The target is the transposon-encoded protein TnpV from Thomasclavelia cocleata.

Target sequence: MINKDNTNNKIQFEKIGDIYYPVFNDMQPSLGFYAKKRKEYLKKYYPHQYVQLLKDKQYKKRLFILNCYCEQLYQKRKEKILKRYTTISKTQLKNISTEIQMNTLNEYVYQTKEVIFDGKDFKISE

Starting minibinder: QEEERPEEAAKAFLEWFIRFLERIIEFLKYVFGDSDDEEVKELEAYFREHIPKLESVGYGGVSEEDRREFRRIKDRLFRRFVRLLERDD

This is the structural model for those sequences.
């Protein structure tokens, strides 16, 4: 747990792969659910790549853009499916929401490629 | 009858949309701080203007026309936001 109001702040470390790294920018905002899942995925499976990305000032911007894209896609897909129903049970809604979330994660978050805005549209590219 | 009505779905969408805009504002502030850049200030002001308007829309007051307009505004603002972020490479 990070204590933002601690007057005796310490440099915090986290383990990525087999190496401990200092934690920087403790005051940064939450980037969102999909950004968190993307960070966890890269830390677990591609730790050296992840560490290099932490050095890139553009990475936080790209990660936030990815999160926002995924959130919008989730809502668009959910709205499209829910239009088929006059009413929906809580169980059906939960199952549909979970499936859409997992599909969105698999398509854009659990990937080696990054989502990049090319000036007009979002694309999976590197 | 089932557990969830269209009005409840519309309320959930609006609540998400407001929080979505708030996070964009927070991220603008994180990246640019108290910037004197006119484009940053204009974009932040436009986001802040829309949140109170959305909050004033009642539970049963979100029409299909309103939702189309919100999506149109969202798409334009998000595109502009992304371009602004990529400007600082």
């Amino acid at each position: 747990m990070i204590n933002k109001d601690n007057t005796n702040n310490k440099i915090q470390f986290e383990k990525i792969g087999d190496i401990y790294y200092p934690v920087f920018n403790d005051m940064q905002p939450s980037l969102g659910f999909y950004a968190k899942k993307r960070k966890e995925y890269l830390k677990k499976y591609y730790p050296h790549q992840y560490v290099q990305l932490l050095k890139d000032k553009q990475y936080k911007k790209r990660l936030f853009i990815l999160n926002c894209y995924c959130e919008q896609l989730y809502q668009k897909r959910k709205e499209k499916i829910l239009k088929r129903y006059t009413t929906i049970s809580k169980t059906q809604l939960k199952n549909i929401s979970t499936e859409i979330q997992m599909n969105t994660l698999n398509e854009y978050v659990y990937q080696t490629k990054e989502v990049i805005f090319d000036g007009k549209d979002f694309k999976i590219s590197e | 009858q089932e557990e969830e009505r269209p009005e409840e779905a519309a309320k959930a969408f609006l609540e998400w949309f407001i929080r979505f805009l708030e996070r964009i504002i927070e991220f603008l502030k994180y990246v640019f701080g108290d910037s004197d850049d006119e484009e940053v200030k204009e974009l932040e002001a436009y986001f802040r203007e829309h949140i109170p308007k959305l909050e004033s829309v009642g539970y049963g007051g979100v029409s299909e026309e309103d939702r189309r307009e919100f999506r149109r505004i969202k798409d334009r603002l998000f595109r502009r936001f992304v371009r602004l972020l990529e400007r600082d490479d």

Nothing here is measured in a lab: the structures and the effects on binding are all computed predictions.

True or false: a mutant with the binder swaps Y30F, L85F and D89Y would bind the target better than the starting design, our initial baseline.

Prediction: False, it would do far worse. In the baseline, Y30 on the binder's first helix rests against target P29 and K60. L85, on the third helix, packs against target K61 and I65, while D89 only grazes target Q58. The mutant cannot be placed reliably, so its contacts are unknown and no single swap can be blamed.

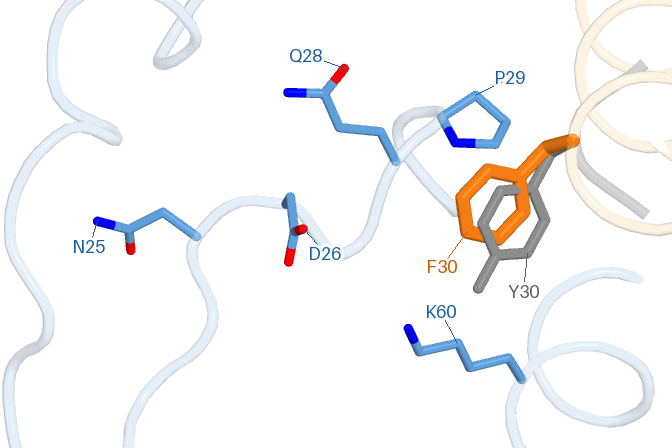
Y30F near target N25, D26, Q28, P29 and K60, with the old side chain gray, the new one orange and target residues blue. Dashes in these pictures mark polar contacts in a single prediction; the discussion ignores those that don't recur across predictions.

Is binding worse or better with I24L and F32Y, both on the first helix?

Prediction: Better. L24 lies against target F64, as I24 did, and Y32 brushes target K61, where F32 had no lasting contact. Binder D88 also gains a salt bridge to target K61. Leucine may fit the aromatic ring more comfortably, but neither swap is tested alone. Both enter the baseline.

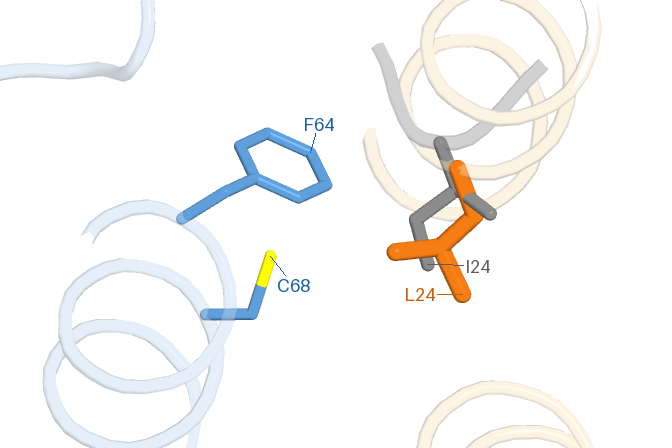
I24L beside target F64 and C68.

What is the binding outcome of F27V with L85W?

Prediction: A large reduction. In the baseline, binder F27 sits among target L31, K61 and F64, and L85 meets the same K61 along with I65. The mutant has no dependable bound structure. Valine may leave a gap, or tryptophan may crowd the site, and both swaps are dropped.

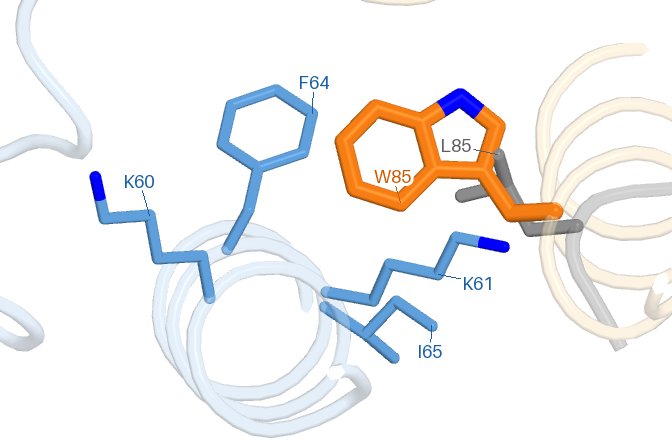
L85W with target K60, K61, F64 and I65.

Are F27Y, Y30G and E86Q together harmful or helpful to the complex?

Prediction: Very harmful, with no convincing placement on the target. F27Y adds a hydroxyl to the ring that nestles against target L31, K61 and F64. Y30G removes a side chain that covers target P29 and hydrogen-bonds to K60, and glycine tends to loosen helices. E86Q removes a charge at the edge of target F117. Their effects cannot be separated here, and the baseline stays.

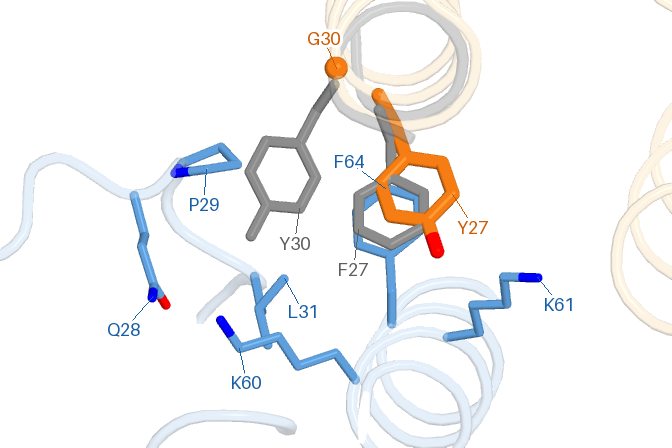
F27Y and Y30G laid onto the earlier design's pose, with target Q28, P29, L31, K60, K61 and F64.

Do W16F, L24Y and F27M weaken or strengthen binding?

Prediction: They weaken it greatly. All three lie on the first helix. In the baseline, W16 hydrogen-bonds to target E71 and lies against E71, Q72 and Q75, while L24 and F27 share target F64. The mutant's position is too uncertain to read contacts from. A bulky tyrosine and a flexible methionine could spoil the fit around F64, though that is only an inference.

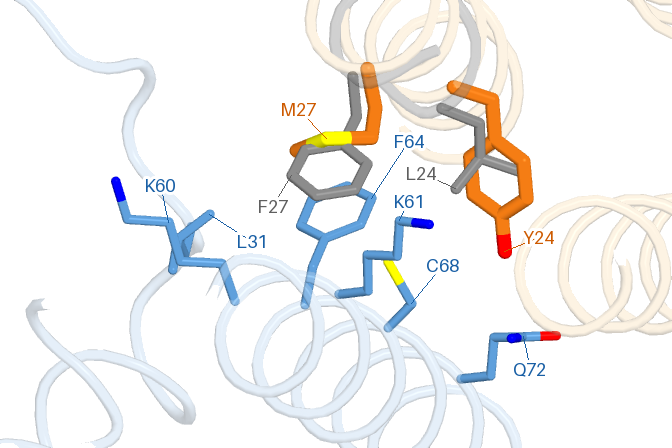
F27M and L24Y laid onto the earlier design's pose, with target L31, K60, K61, F64, C68 and Q72.

True or false: the F20I mutant would outperform the baseline.

Prediction: False, it would fall far short. Binder F20, on the first helix, lays its ring against C68 and Q72 on a target helix. This swap alone leaves no trustworthy complex. Isoleucine is also hydrophobic, so the site probably needs the reach and flat shape of phenylalanine.

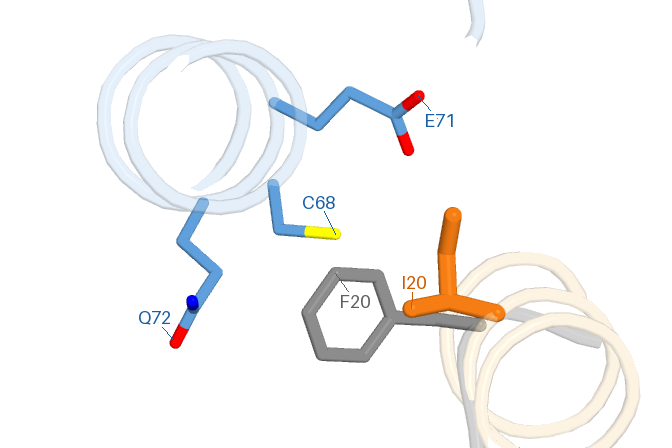
F20I laid onto the earlier design's pose, with target C68, E71 and Q72.

Is binding worse or better with W16S, F20L and V82M?

Prediction: Much worse. The first two swaps remove the rings covering target C68, E71, Q72 and Q75. The third lengthens a side chain that fits against target I65 and F117. No reliable arrangement emerges. Losing the F20 ring might be enough, but this mutant cannot show that.

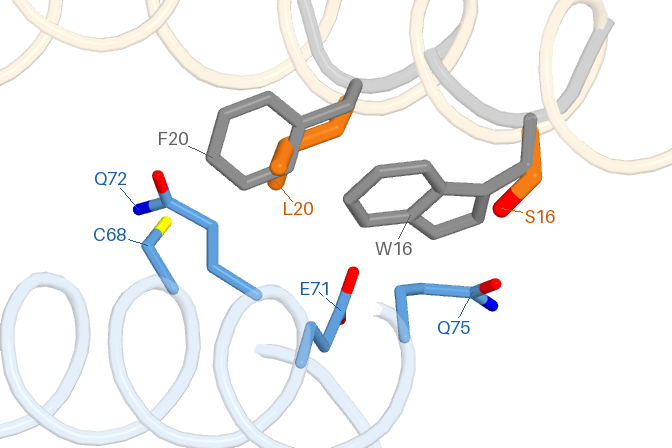
F20L and W16S laid onto the earlier design's pose, with target C68, E71, Q72 and Q75.

What is the binding outcome of E4L, F20S and E86D?

Prediction: A steep reduction, with the binder's placement unresolved. In the baseline, E4 in the binder's opening loop only skims target I88 and L93, and E86 only skims F117. F20S is the likeliest cause, since a small polar serine can hardly replace a ring against target C68 and Q72.

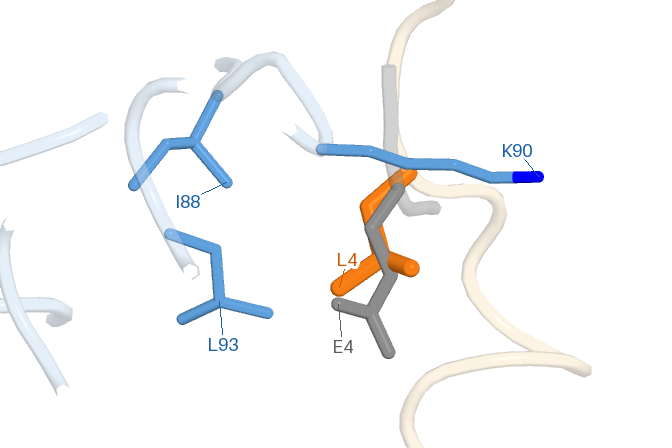
E4L near target I88, K90 and L93.

Are F20Y and D75N harmful or helpful to the complex?

Prediction: Severely harmful, and no credible bound structure results. Binder D75, on the third helix, makes only slight contact with target Q72. Tyrosine keeps the ring at position 20 but adds a hydroxyl, which may lack room or a partner near target C68 and Q72. That would suggest a very selective site, although D75N could contribute.

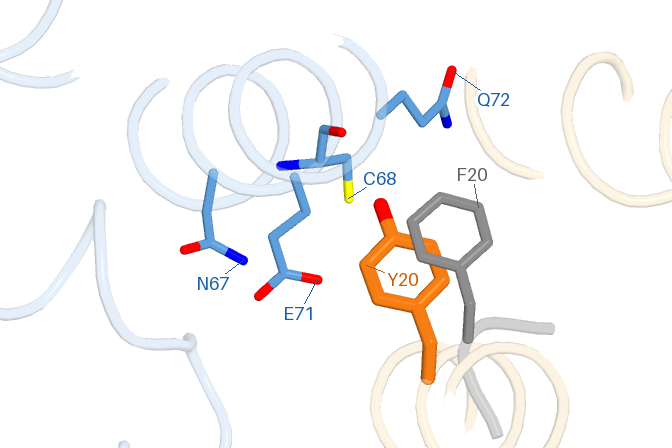
F20Y with target N67, C68, E71 and Q72.

Do F20L, K74M and F78K weaken or strengthen binding?

Prediction: They weaken it sharply. In the baseline, these binder positions converge on target Q72: F20 and F78 pack against it and C68, and K74 hydrogen-bonds to it. F78 also reaches target F117. The mutant cannot be positioned with confidence, plausibly because it loses both rings and a hydrogen-bond donor while putting a charge into a packed region.

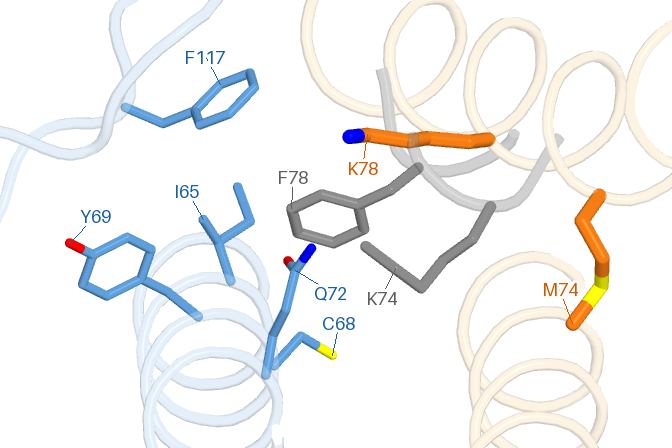
F78K and K74M with target I65, C68, Y69, Q72 and F117.

True or false: V82M on its own would improve on the baseline.

Prediction: False, it would do far worse. Binder V82, on the third helix, tucks against target I65 on a helix and F117 on a strand. With methionine, no dependable complex forms. The space probably suits a compact hydrophobic side chain and cannot take a longer one.

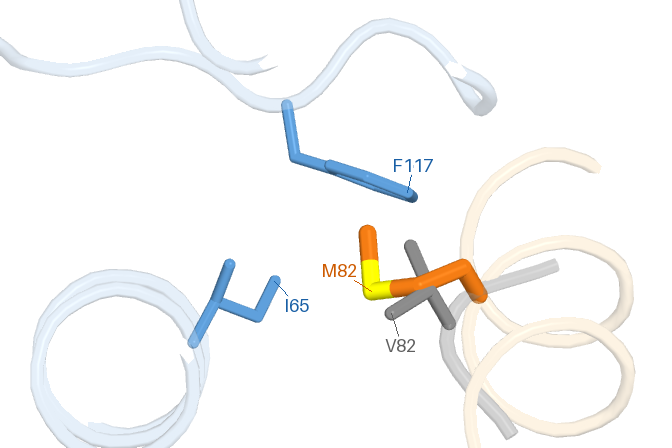
V82M beside target I65 and F117.

Is binding worse or better with E86Q alone?

Prediction: Better. Binder E86 hardly reaches target F117, whereas Q86 packs against it. A neutral amide is probably easier than a carboxylate to settle beside an aromatic ring. Elsewhere, binder F78 gains target F122, and E2 and E3 meet target K90 and T87, although Y30 loses its hydrogen bond to target K60. E86Q joins the baseline, so its earlier poor showing with F27Y and Y30G points to those companions.

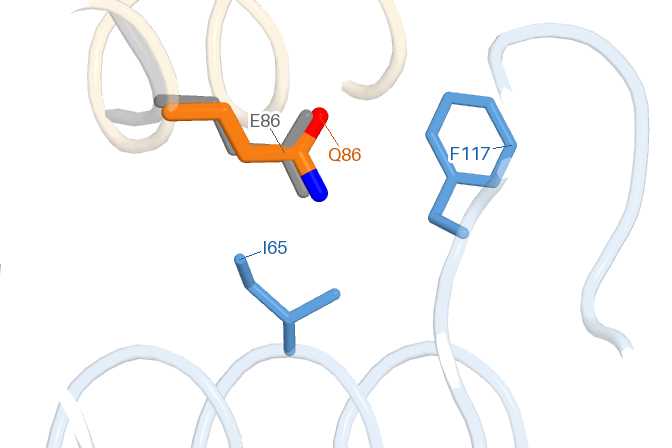
E86Q beside target I65 and F117.

What is the binding outcome of E3F, R23L and L24F?

Prediction: A large reduction. Binder F3 keeps contact with target I88 but loses T87. R23L trades a salt bridge with target E71 for packing on F64, and F24 touches target C68 as well as F64. Binder W16 also loses its hold on E71, and F78 leaves target F122. The added hydrophobic contact apparently cannot make up for these losses, and the baseline stays.

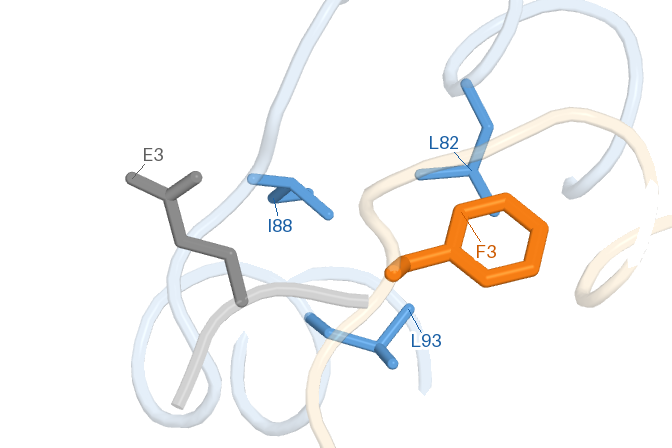
E3F near target L82, I88 and L93, with the old binder laid onto the new pose.

Are A12D, W16F and R79K harmful or helpful to the complex?

Prediction: Helpful. Binder position 12 has no stable target contact before or after. F16 still covers target E71, Q72 and Q75, though it cannot hydrogen-bond to E71. On the third helix, R79 only grazes target G119, but K79 packs on F117, hydrogen-bonds to the K120 backbone and forms a salt bridge with D121.

Binder Y30 regains its hydrogen bond to target K60, and R71 engages target Q75 and K76, while E2 and E3 lose contacts. The lysine's fit to an acidic target loop is an appealing explanation, but it is not tested alone. All three swaps enter the baseline.

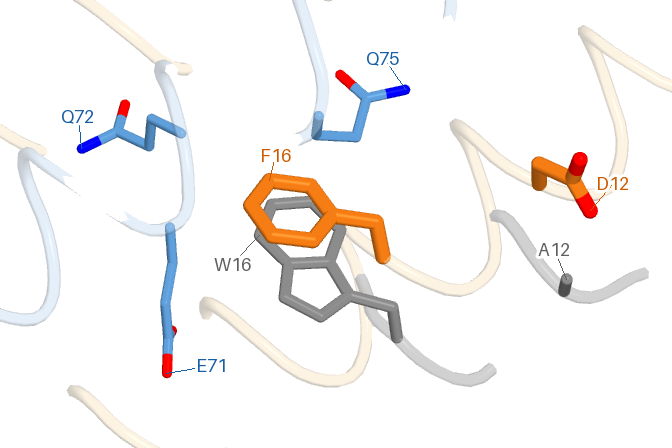
W16F and A12D with target E71, Q72 and Q75.

Does F13Q weaken or strengthen binding?

Prediction: It weakens it. Binder F13, on the first helix, lightly touches target Q75 and E79. Q13 hydrogen-bonds to E79, and binder E2 gains a salt bridge with target K90, but binder R71 loses its contacts with Q75 and K76. The ring may help support neighboring side chains in a way that a new hydrogen bond cannot replace. The swap is dropped.

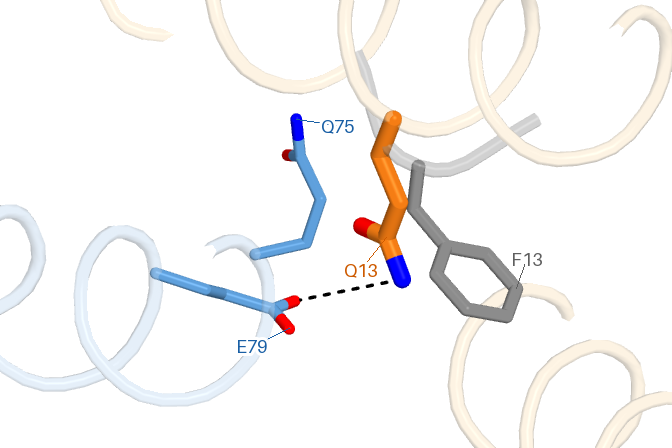
F13Q beside target Q75 and E79.

True or false: the mutant with R5Y and L85F would outperform the baseline.

Prediction: False, it would be far weaker. In the binder's opening loop, Y5 keeps the contact R5 makes with target L82, adds I88 and forms a backbone hydrogen bond with T86. F85 still packs on target K61 and I65 but loses the backbone hydrogen bond to K61. Binder D88 also loses its salt bridge to K61, and R71 lets go of target Q75 and K76. Extra bulk at 85 may disturb this end of the helix, consistent with the earlier mutants there.

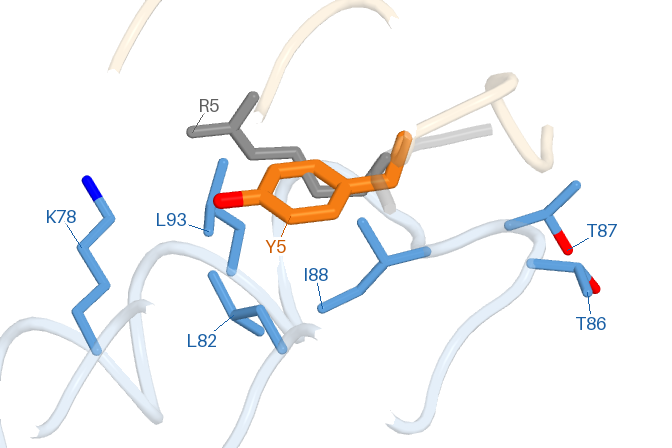
R5Y with target K78, L82, T86, T87, I88 and L93.

Is binding worse or better with R5Y, F13Q and L85F combined?

Prediction: Much worse. The binder shifts on the target. Y5 leaves target L82 and only brushes K83, Q13 stays as loosely in touch with Q75 and E79 as F13 was, and F85 again lacks the backbone hydrogen bond to K61. Binder Y30, R67 and R71 lose interactions with target K60, E79 and Q75, respectively. The contacts that Y5 and Q13 make in separate mutants do not carry over, and the baseline stays.

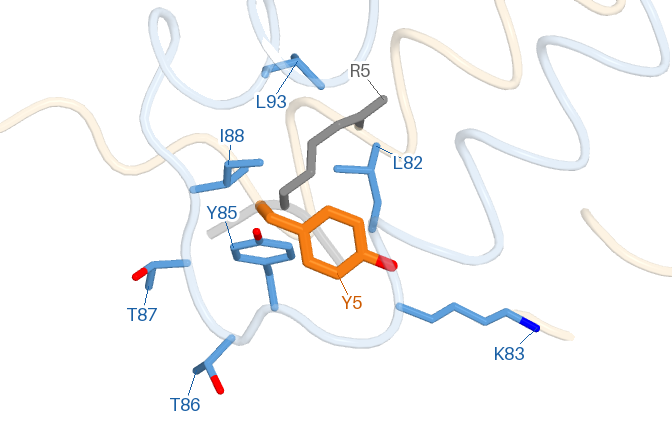
R5Y with target L82, K83, Y85, T86, T87, I88 and L93.

What is the binding outcome of Q1R, E2D and D88T, in the binder's terminal loops?

Prediction: No meaningful shift. Position 1 stays off the target, D2 loses a faint touch on target T87, and T88 gives up the salt bridge to target K61. Binder F27 gains contact with target K60, while binder R68 comes near the like-charged target K83. The D88 bridge seems dispensable, or its loss is offset. These swaps are not kept.

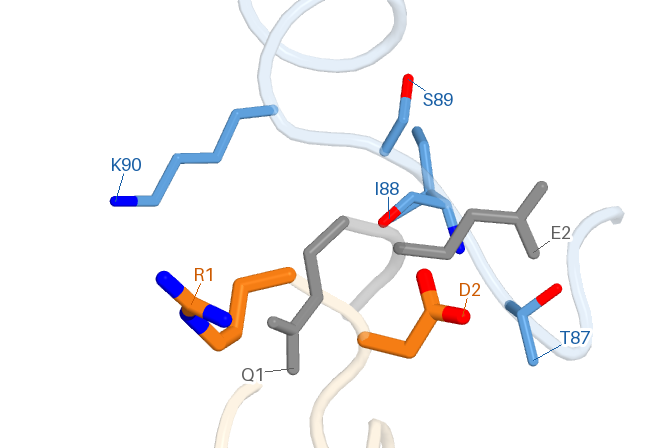
E2D and Q1R near target T87, I88, S89 and K90.

The best design overall carries A12D, W16F, I24L, F32Y, R79K and E86Q. It has a confidently modelled interface and is predicted to bind far better than the starting design.

Final minibinder: QEEERPEEAAKDFLEFFIRFLERLIEFLKYVYGDSDDEEVKELEAYFREHIPKLESVGYGGVSEEDRREFRRIKDRLFKRFVRLLQRDD

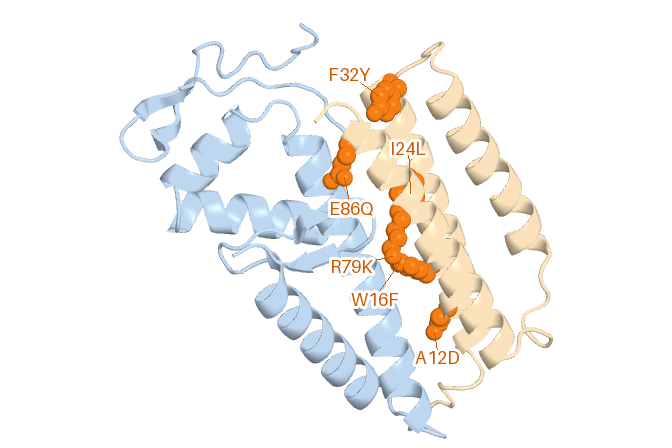
The whole final complex, with the target pale blue, the binder pale orange and side chains that differ from the start as orange spheres.

The predictions favor a closely fitted hydrophobic core, supplied by the binder's first and third helices, against target K61, F64, I65, C68, Q72 and F117. The clearest preferences are phenylalanine at binder position 20 and a compact valine at 82. With less certainty, they favor phenylalanine at 27, 78 and 81, leucine at 24 and 85, and an aromatic ring at 16.

Around that core, they favor neutral glutamine at 86 against target F117, phenylalanine at 13 and, tentatively, lysine at 79 facing target D121. The final model also pairs binder R23 with target E71, R67 and R71 with target E79, Y30 with target K60, and K74 with target Q72.

The predictions argue against replacing F20, lengthening V82 or putting bulky rings at 24 and 85, although those rings are only tested alongside other swaps. They also discourage trading established interactions for added contacts. The binder's extreme ends appear more forgiving.